# Fitting a nanobody to a surface of methionines and charges

How does a protein grip a greasy patch that has polar groups in and around it? On our target, phosphoenolpyruvate--glycerone phosphotransferase from Bacilli, helices present methionines and phenylalanines beside an asparagine and several acidic side chains. A binder has to cover the nonpolar surface while compensating any polar group it strips of water.

The target sequence: MSDLGIVIVSHSKGIASGIGDLLAEVAKDVAITSVGGHEDGGIGTSFDQVQMVVDQNPKSHLLAFFDLGSARMNLEMVADFTDKELSIMQVPIVEGAYTAAALIQAGVDKEAILQQLSELEIKK

The starting nanobody: EVQLVESGGGLVQPGRSLTLSCAASGFTFPPEMMGWYRQAPGKQRELVAAIQGSSPRYADSVKGRFTISRDNAKNSIYLQMNSLRPEDTALYYCAADSGFEIDLYWGQGTQVTVSS

Predicted structure:
């Protein structure tokens, strides 16, 4: 069985929790942790909160989805410190996370999941 | 229009130092987070150092050797690179949080080559 989990990082607490709720609908057995906003309740991301939700996820291989650039920067920095495998996905946060959660729930292996997610990749 | 302009790259010997500069202009609001990425030939672009407000963070590979700093009056960030190694050879990019987009604003890059 895949040892995959999902991490959601948004600039908004409400967006992060809402995506988590959406994913729970299709993926009851998938380990999903999410965080959004700054510690003071404002819009933004926090390195410490991102590190916390990576560490709190019980899985050793994490697919991370984010909405905006500073979330990406914080995820990339956390990836450097964690002993977990962290794959940071440049895909639309809702569609990407939903697709990954559904596929993990269905028992699809990591390589096939990554292949399907690559079709959603956002190019700049 | 938003512009990020890097400078300070060059050819240096191992163990020497360089300072990179990045001047930012054209932002409607000051970016919360800015940083330095690098891309070695045939490698993926990687985050080297970032500063959020006044809080710097570093990749493990450069911690203790590189220092990022920010001058808000000049809307600029800097990367002091000490004890340079051949594996630091890369094109160094300045990046800034867009605030409203999934991707970042990027500079054109400045080449750093560390070779004996």

Residues are numbered sequentially along each chain, without an antibody scheme. Every structure and every change in binding came from computation, and none was measured. A script chose substitutions in the binder, and each mutant was compared with the best design so far, which I'll call the reference.

## CDR2 and the methionine patch

For Gln52Thr+Arg57Thr, the computation gave weaker binding. In the reference, Gln52 hydrogen-bonded to the backbone of target Thr45, and Arg57 lay against target Phe47 and Met77. The mutant could not be placed reliably, so I can only suggest that threonine was too short at one or both positions.

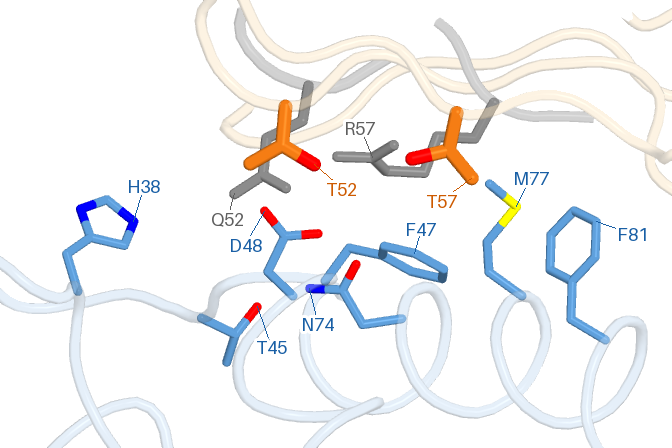
Gln52Thr+Arg57Thr near target Thr45, Phe47 and Met77, with old side chains gray, new ones orange and target residues blue. Only one of the repeated predictions is pictured each time, with dashes for its possible hydrogen bonds; the discussion ignores those that don't recur across predictions.

With Arg57Glu+Phe100Val, predicted binding held, and the reference stayed. Glu57 covered target Phe47 and Met77 as arginine had, suggesting that packing mattered more there than charge. Binder position 100 still only grazed target Leu68, while Gln52 gained a hydrogen bond to target Asn74.

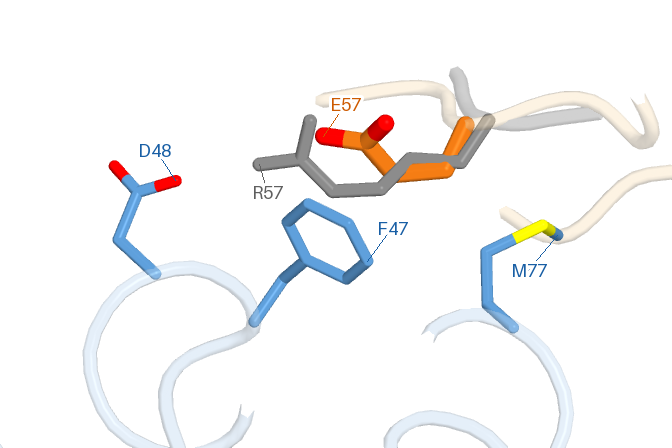
Arg57Glu beside target Phe47, Asp48 and Met77.

The complex bearing Tyr58Arg+Leu104Val was predicted to be about as tight as the reference. Binder position 58 remained peripheral. In CDR3, valine barely reached target Gly69 and Met73, where leucine had packed, so some loosening there was apparently tolerable.

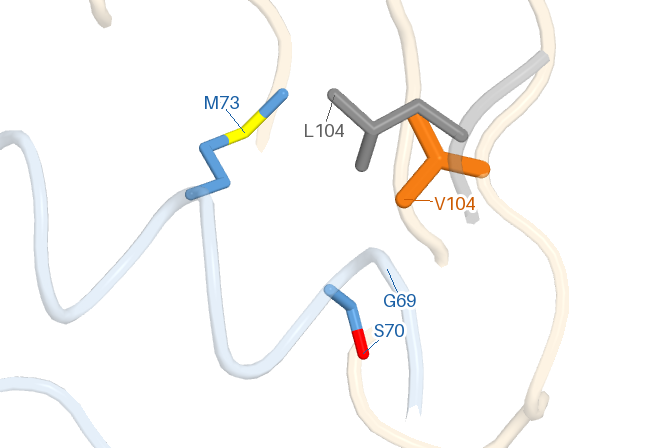
Leu104Val near target Gly69 and Met73, with the old binder laid onto the new pose.

The Met33Ala+Tyr58Met mutant showed essentially unchanged binding in the prediction. Alanine gave up most of the packing of CDR1's Met33 on target Ser70 and Met73, and position 58 again made only glancing contact. Binder Gln52 gained a hydrogen bond to target Asn74, which may have offset the loss.

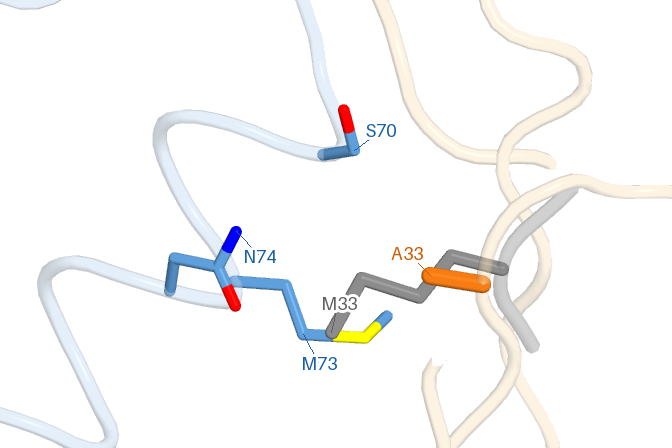
Met33Ala beside target Ser70, Met73 and Asn74.

Carrying Ser55Arg+Ala59Lys, the nanobody was predicted to bind more strongly, and it became the reference. Ala59 had hardly touched target Asp80, whereas lysine lay against it and formed a salt bridge. Arg55 merely brushed target Asp48. The new charge pair seemed the likelier cause, especially since the binder's own Asp60 had started out close to that same target carboxylate.

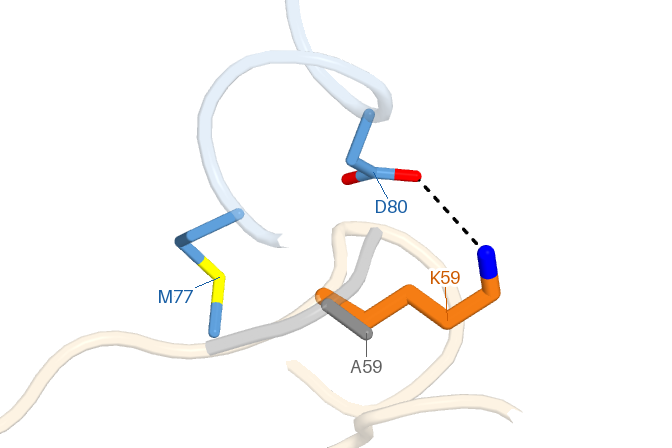
Ala59Lys beside target Met77 and Asp80.

## Along the helix from target Gly69 to Phe81

The computed result for Met34Val+Asp97Lys was far weaker binding. Binder Met34 had only skimmed target Met73, while Asp97 had rested on target Gly69 and Ser70. No dependable pose emerged. A long, positive lysine may fit poorly near the start of a helix, or valine may have disturbed the nanobody's core.

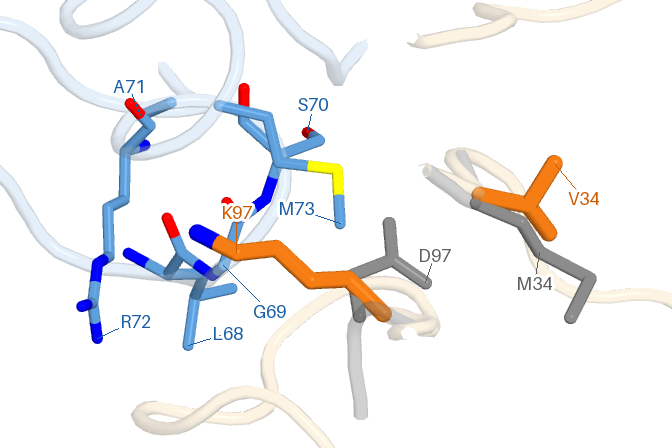
Met34Val+Asp97Lys laid onto the earlier design's pose, near target Gly69, Ser70 and Met73.

With Ala50Tyr+Tyr58Ile, predicted binding improved greatly, and both substitutions were carried forward. Ala50 had scarcely reached target Met77. Tyrosine spread across target Met73, Asn74 and Met77 and hydrogen-bonded to the asparagine. That chemistry suits a mixed surface: a ring for the methionines and a hydroxyl for the amide. Ile58 stayed peripheral, so Tyr50 probably contributed more, although it was not tested alone.

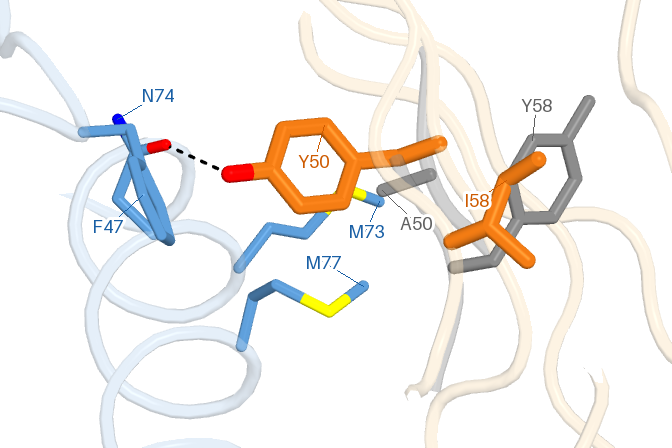
Ala50Tyr+Tyr58Ile with target Phe47, Met73, Asn74 and Met77.

The complex with Ser98Ala+Gly99Ser was predicted to be tighter, making this mutant the reference. Neither new residue held a steady contact with the target, but neighbouring binder Phe100 now packed against target His11. Direct contacts did not explain the gain, though replacing a flexible glycine may have helped shape CDR3.

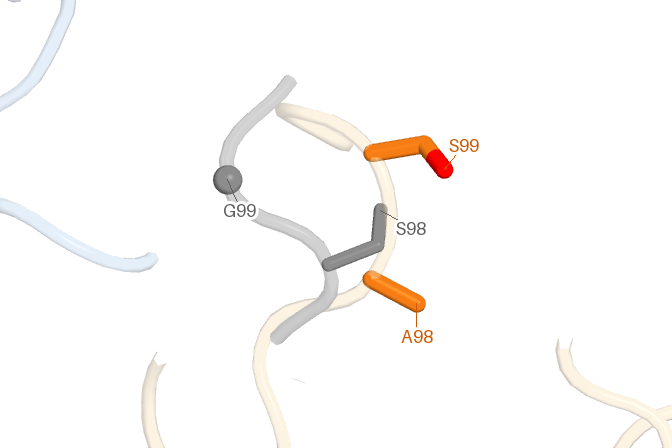
Ser98Ala+Gly99Ser, with the old binder laid onto the new pose and no target residue close enough to draw.

The Tyr50Phe+Leu104Asp mutant showed greatly reduced predicted binding. Phe50 kept the ring's packing but lost the hydrogen bond to target Asn74. Asp104 kept contact with target Gly69 but left Met73, and the backbone hydrogen bond from binder Glu101 to target Gly69 disappeared. Both the missing hydroxyl and a charge beside nonpolar surface could have been costly.

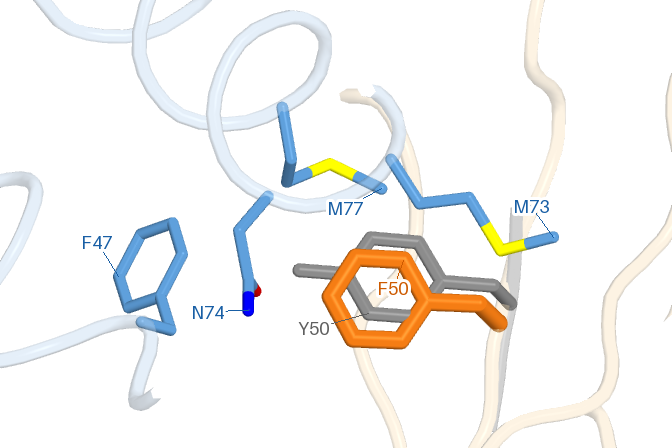
Tyr50Phe beside target Met73, Asn74 and Met77.

Carrying Tyr50Glu+Ala95Gly, the nanobody was expected to bind more weakly than the reference. Glu50 still lay on target Met77 but lost Met73 and Asn74, and Gly95 gave up a faint contact with target Met73. A carboxylate was presumably a poor substitute for a ring on this patch.

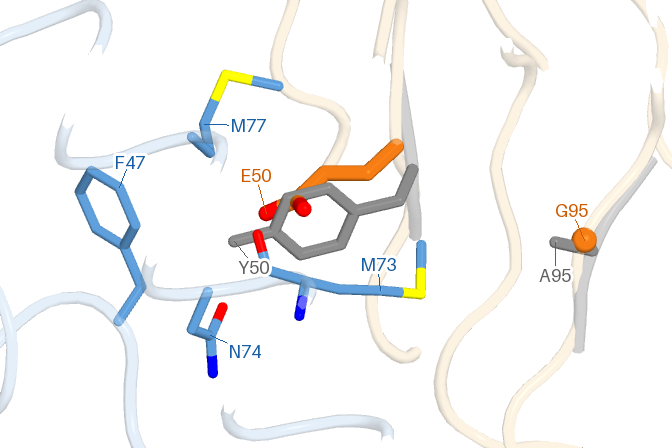
Tyr50Glu+Ala95Gly with target Met73, Asn74 and Met77.

## Around target Thr45, Asp48 and Asp80

For Gln52Tyr+Lys59Asn, the computation gave far weaker binding. In the reference, Gln52 hydrogen-bonded to both the Thr45 backbone and Asn74 of the target, and Lys59 paired with target Asp80. The mutant had no trustworthy pose, but a bulky ring would struggle to copy glutamine's bonds, and asparagine cannot form a salt bridge.

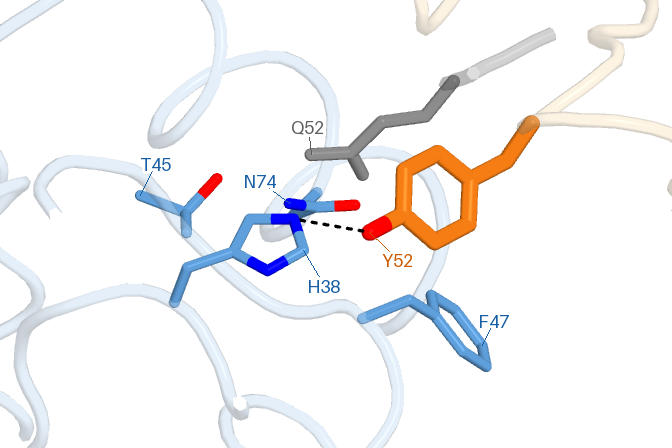
Gln52Tyr among target His38, Thr45, Phe47 and Asn74.

With Arg55Gly+Arg57His, modelled binding held, leaving the reference in place. Binder position 55 had no lasting contact before or after. His57 lost arginine's salt bridge to target Asp48 but still covered target Phe47 and Met77. As with glutamate earlier, packing seemed to be this position's main job.

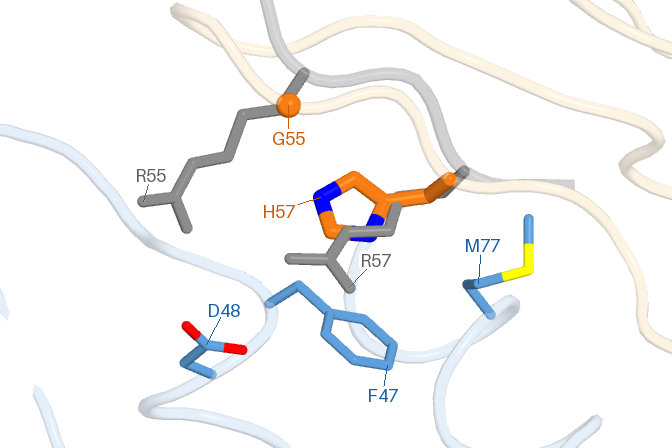
Arg55Gly+Arg57His near target Phe47, Asp48 and Met77.

The complex bearing Tyr50Ala+Gln52Glu was predicted to be looser. Alanine barely reached the target methionines that tyrosine had covered. Glu52 kept a hydrogen bond to target Asn74, but traded the backbone of target Thr45 for that of Phe47. Binder Glu32 gained hydrogen bonds to target His38 and Thr45, which apparently did not make up for the losses.

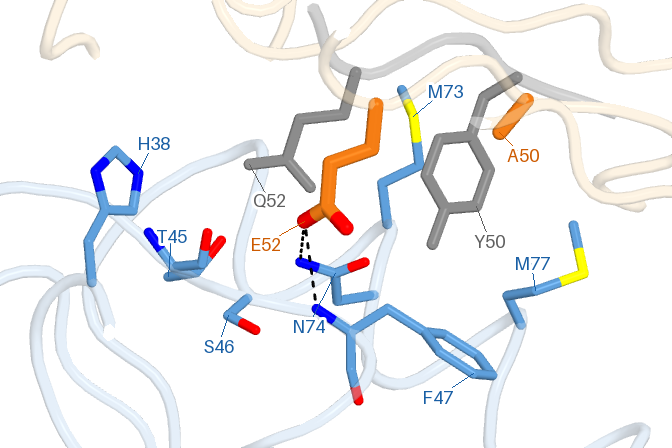
Tyr50Ala+Gln52Glu with target Thr45, Phe47, Met73, Asn74 and Met77.

The Tyr50Ala+Lys59Ala mutant showed reduced binding in the model. Restoring both original alanines removed the ring's packing, its hydrogen bond to target Asn74 and the salt bridge to target Asp80. Binder Asp60 again faced that like charge, suggesting that lysine had also eased a repulsion.

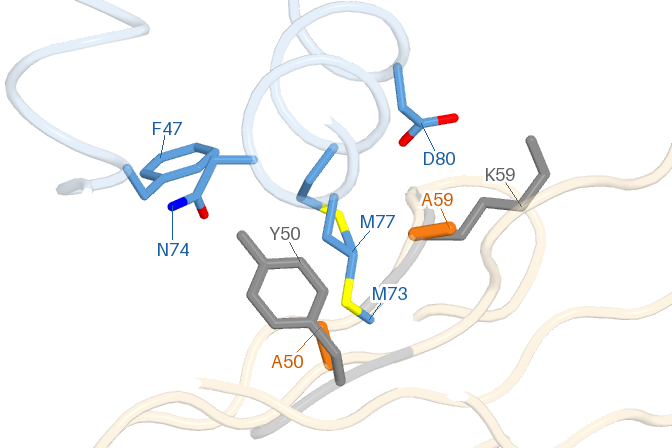
Tyr50Ala+Lys59Ala with target Met73, Asn74, Met77 and Asp80.

Carrying Lys59Tyr+Phe100Met, the nanobody was predicted to be a weaker binder. Met100 preserved phenylalanine's contacts with target His11 and Ile43. Tyr59 lay against target Met77 and Asp80, but the salt bridge was gone and binder Asp60 again sat near a like charge. I would infer that packing could not replace charge here, although binder Glu101 also lost its backbone bond to target Gly69.

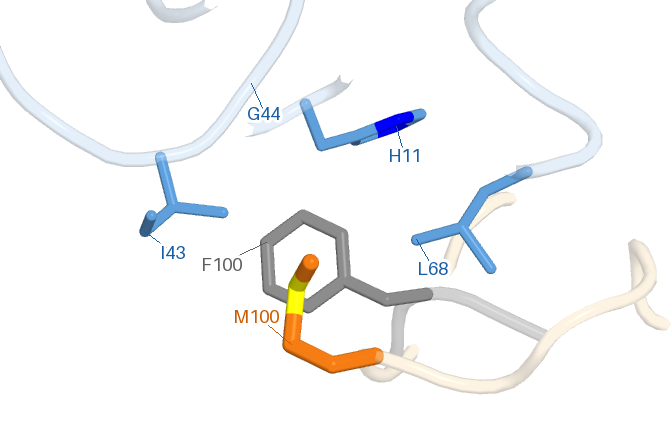
Phe100Met beside target His11, Ile43 and Leu68.

## Where CDR2 and CDR3 meet the target's loops

The computed result for Tyr50Ile+Asp97His was weaker binding. Isoleucine kept contact with target Met73 and Met77 but lost Asn74. His97 hydrogen-bonded to target Ser70, as aspartate had, and also reached target His11, Leu68 and Gly69, while binder Phe100 lost its hold on His11. The added contacts may simply have failed to repay those that went.

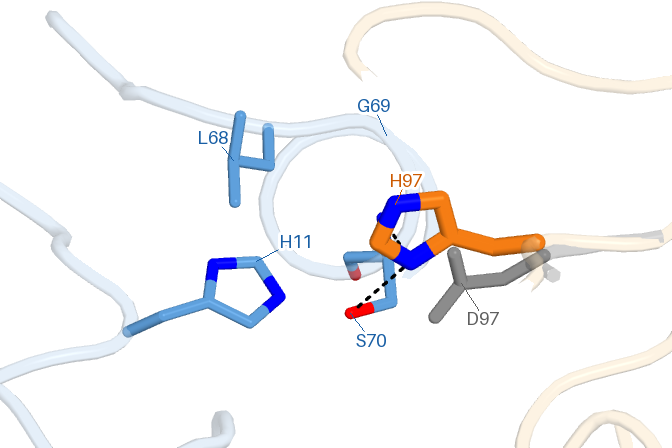
Asp97His among target His11, Leu68, Gly69 and Ser70.

With Gln52Arg+Lys59Tyr, predicted binding worsened sharply. Both the glutamine linking target Thr45 and Asn74 and the lysine paired with target Asp80 were gone, and the mutant could not be positioned with confidence. Lys59Tyr had done less harm alongside Phe100Met, hinting that arginine fitted poorly at binder position 52.

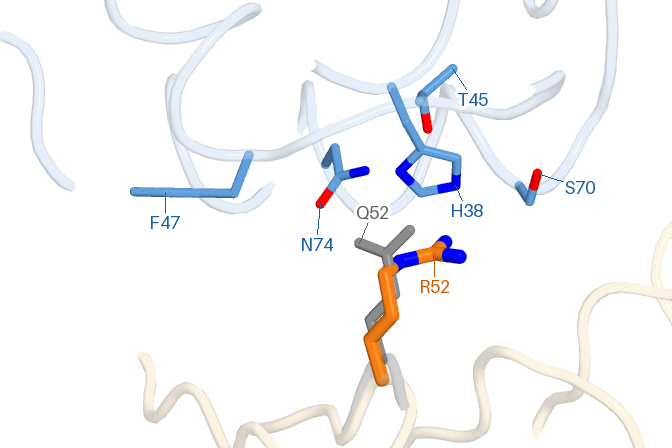
Gln52Arg laid onto the earlier design's pose, near target His38, Thr45 and Asn74.

The complex with Gln52Thr+Phe100Tyr was expected to be looser than the reference. Tyr100 kept the packing on target His11 and Ile43 and added a hydrogen bond to the Ile43 backbone, while binder Asp103 gained a salt bridge to target Lys123. Thr52, however, made no stable contact. Losing glutamine's reach probably outweighed those gains.

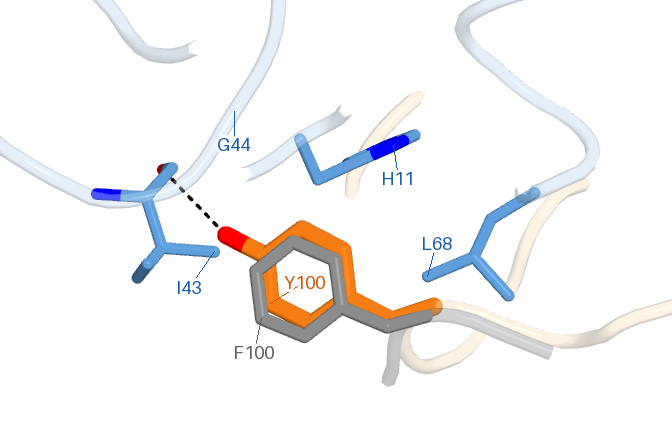
Phe100Tyr beside target His11, Ile43 and Gly44.

The Gln52Val+Asp103Tyr mutant showed greatly reduced predicted binding. Valine offered none of glutamine's hydrogen bonds. Tyr103 lay on target Lys124 as aspartate had, but without a complementary charge. Binder Leu47, Asp60 and Phe100 also lost packing contacts, so the disturbance seemed widespread, and I cannot assign it to either substitution alone.

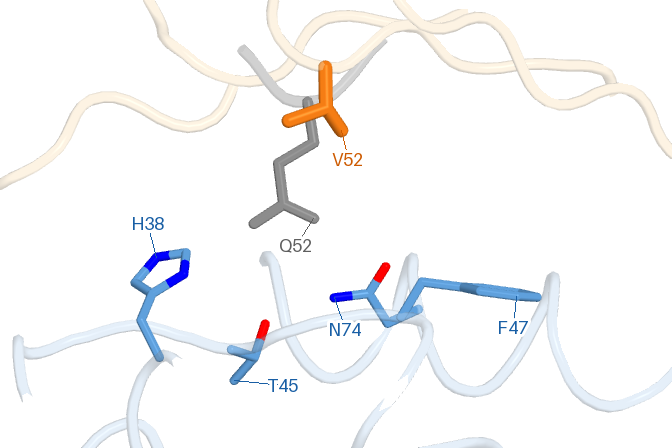
Gln52Val among target His38, Thr45, Phe47 and Asn74.

## The interface as a whole

The best design was the reference that carried Ala50Tyr+Ser55Arg+Tyr58Ile+Ala59Lys+Ser98Ala+Gly99Ser. It was predicted to bind far better than the starting nanobody, with moderate confidence in its modelled interface.

Its sequence: EVQLVESGGGLVQPGRSLTLSCAASGFTFPPEMMGWYRQAPGKQRELVAYIQGSRPRIKDSVKGRFTISRDNAKNSIYLQMNSLRPEDTALYYCAADASFEIDLYWGQGTQVTVSS

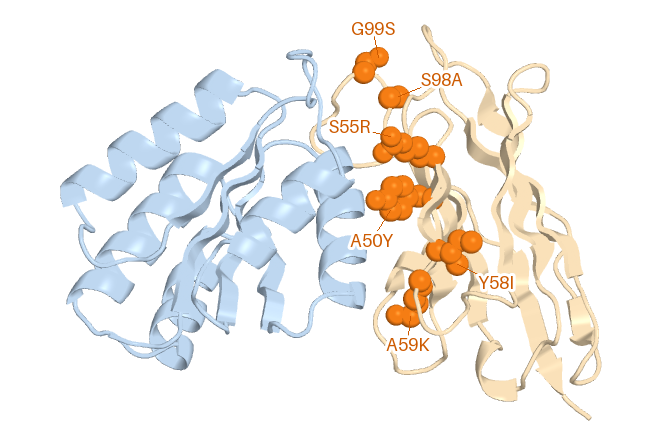
The whole final complex, with the target pale blue, the binder pale orange and side chains that differ from the start as orange spheres.

So what did this target want from a binder? Substitutions always came in pairs, which makes each assignment an inference, but the predictions favored three features in CDR2. Tyrosine at 50 covered target Met73 and Met77 while bonding to Asn74. Glutamine at 52 reached both the Thr45 backbone and Asn74 of the target. Lysine at 59 supplied a positive partner for target Asp80.

Around them, the binder's framework Tyr37 and Leu47 helped cover the methionine patch, and position 57 accepted arginine, glutamate or histidine, each lying on target Phe47 and Met77. In CDR3, the predictions favored Ala98 with Ser99, keeping Asp97 against target Ser70, Phe100 against target His11 and Ile43, and a nonpolar residue at 104. Binder positions 33, 55 and 58 appeared tolerant.

The predictions argued against giving up the ring or hydroxyl at 50, replacing the glutamine at 52, or removing the positive charge at 59. Less certainly, they also disfavored larger residues at 97, tyrosine at 103 and a carboxylate at 104.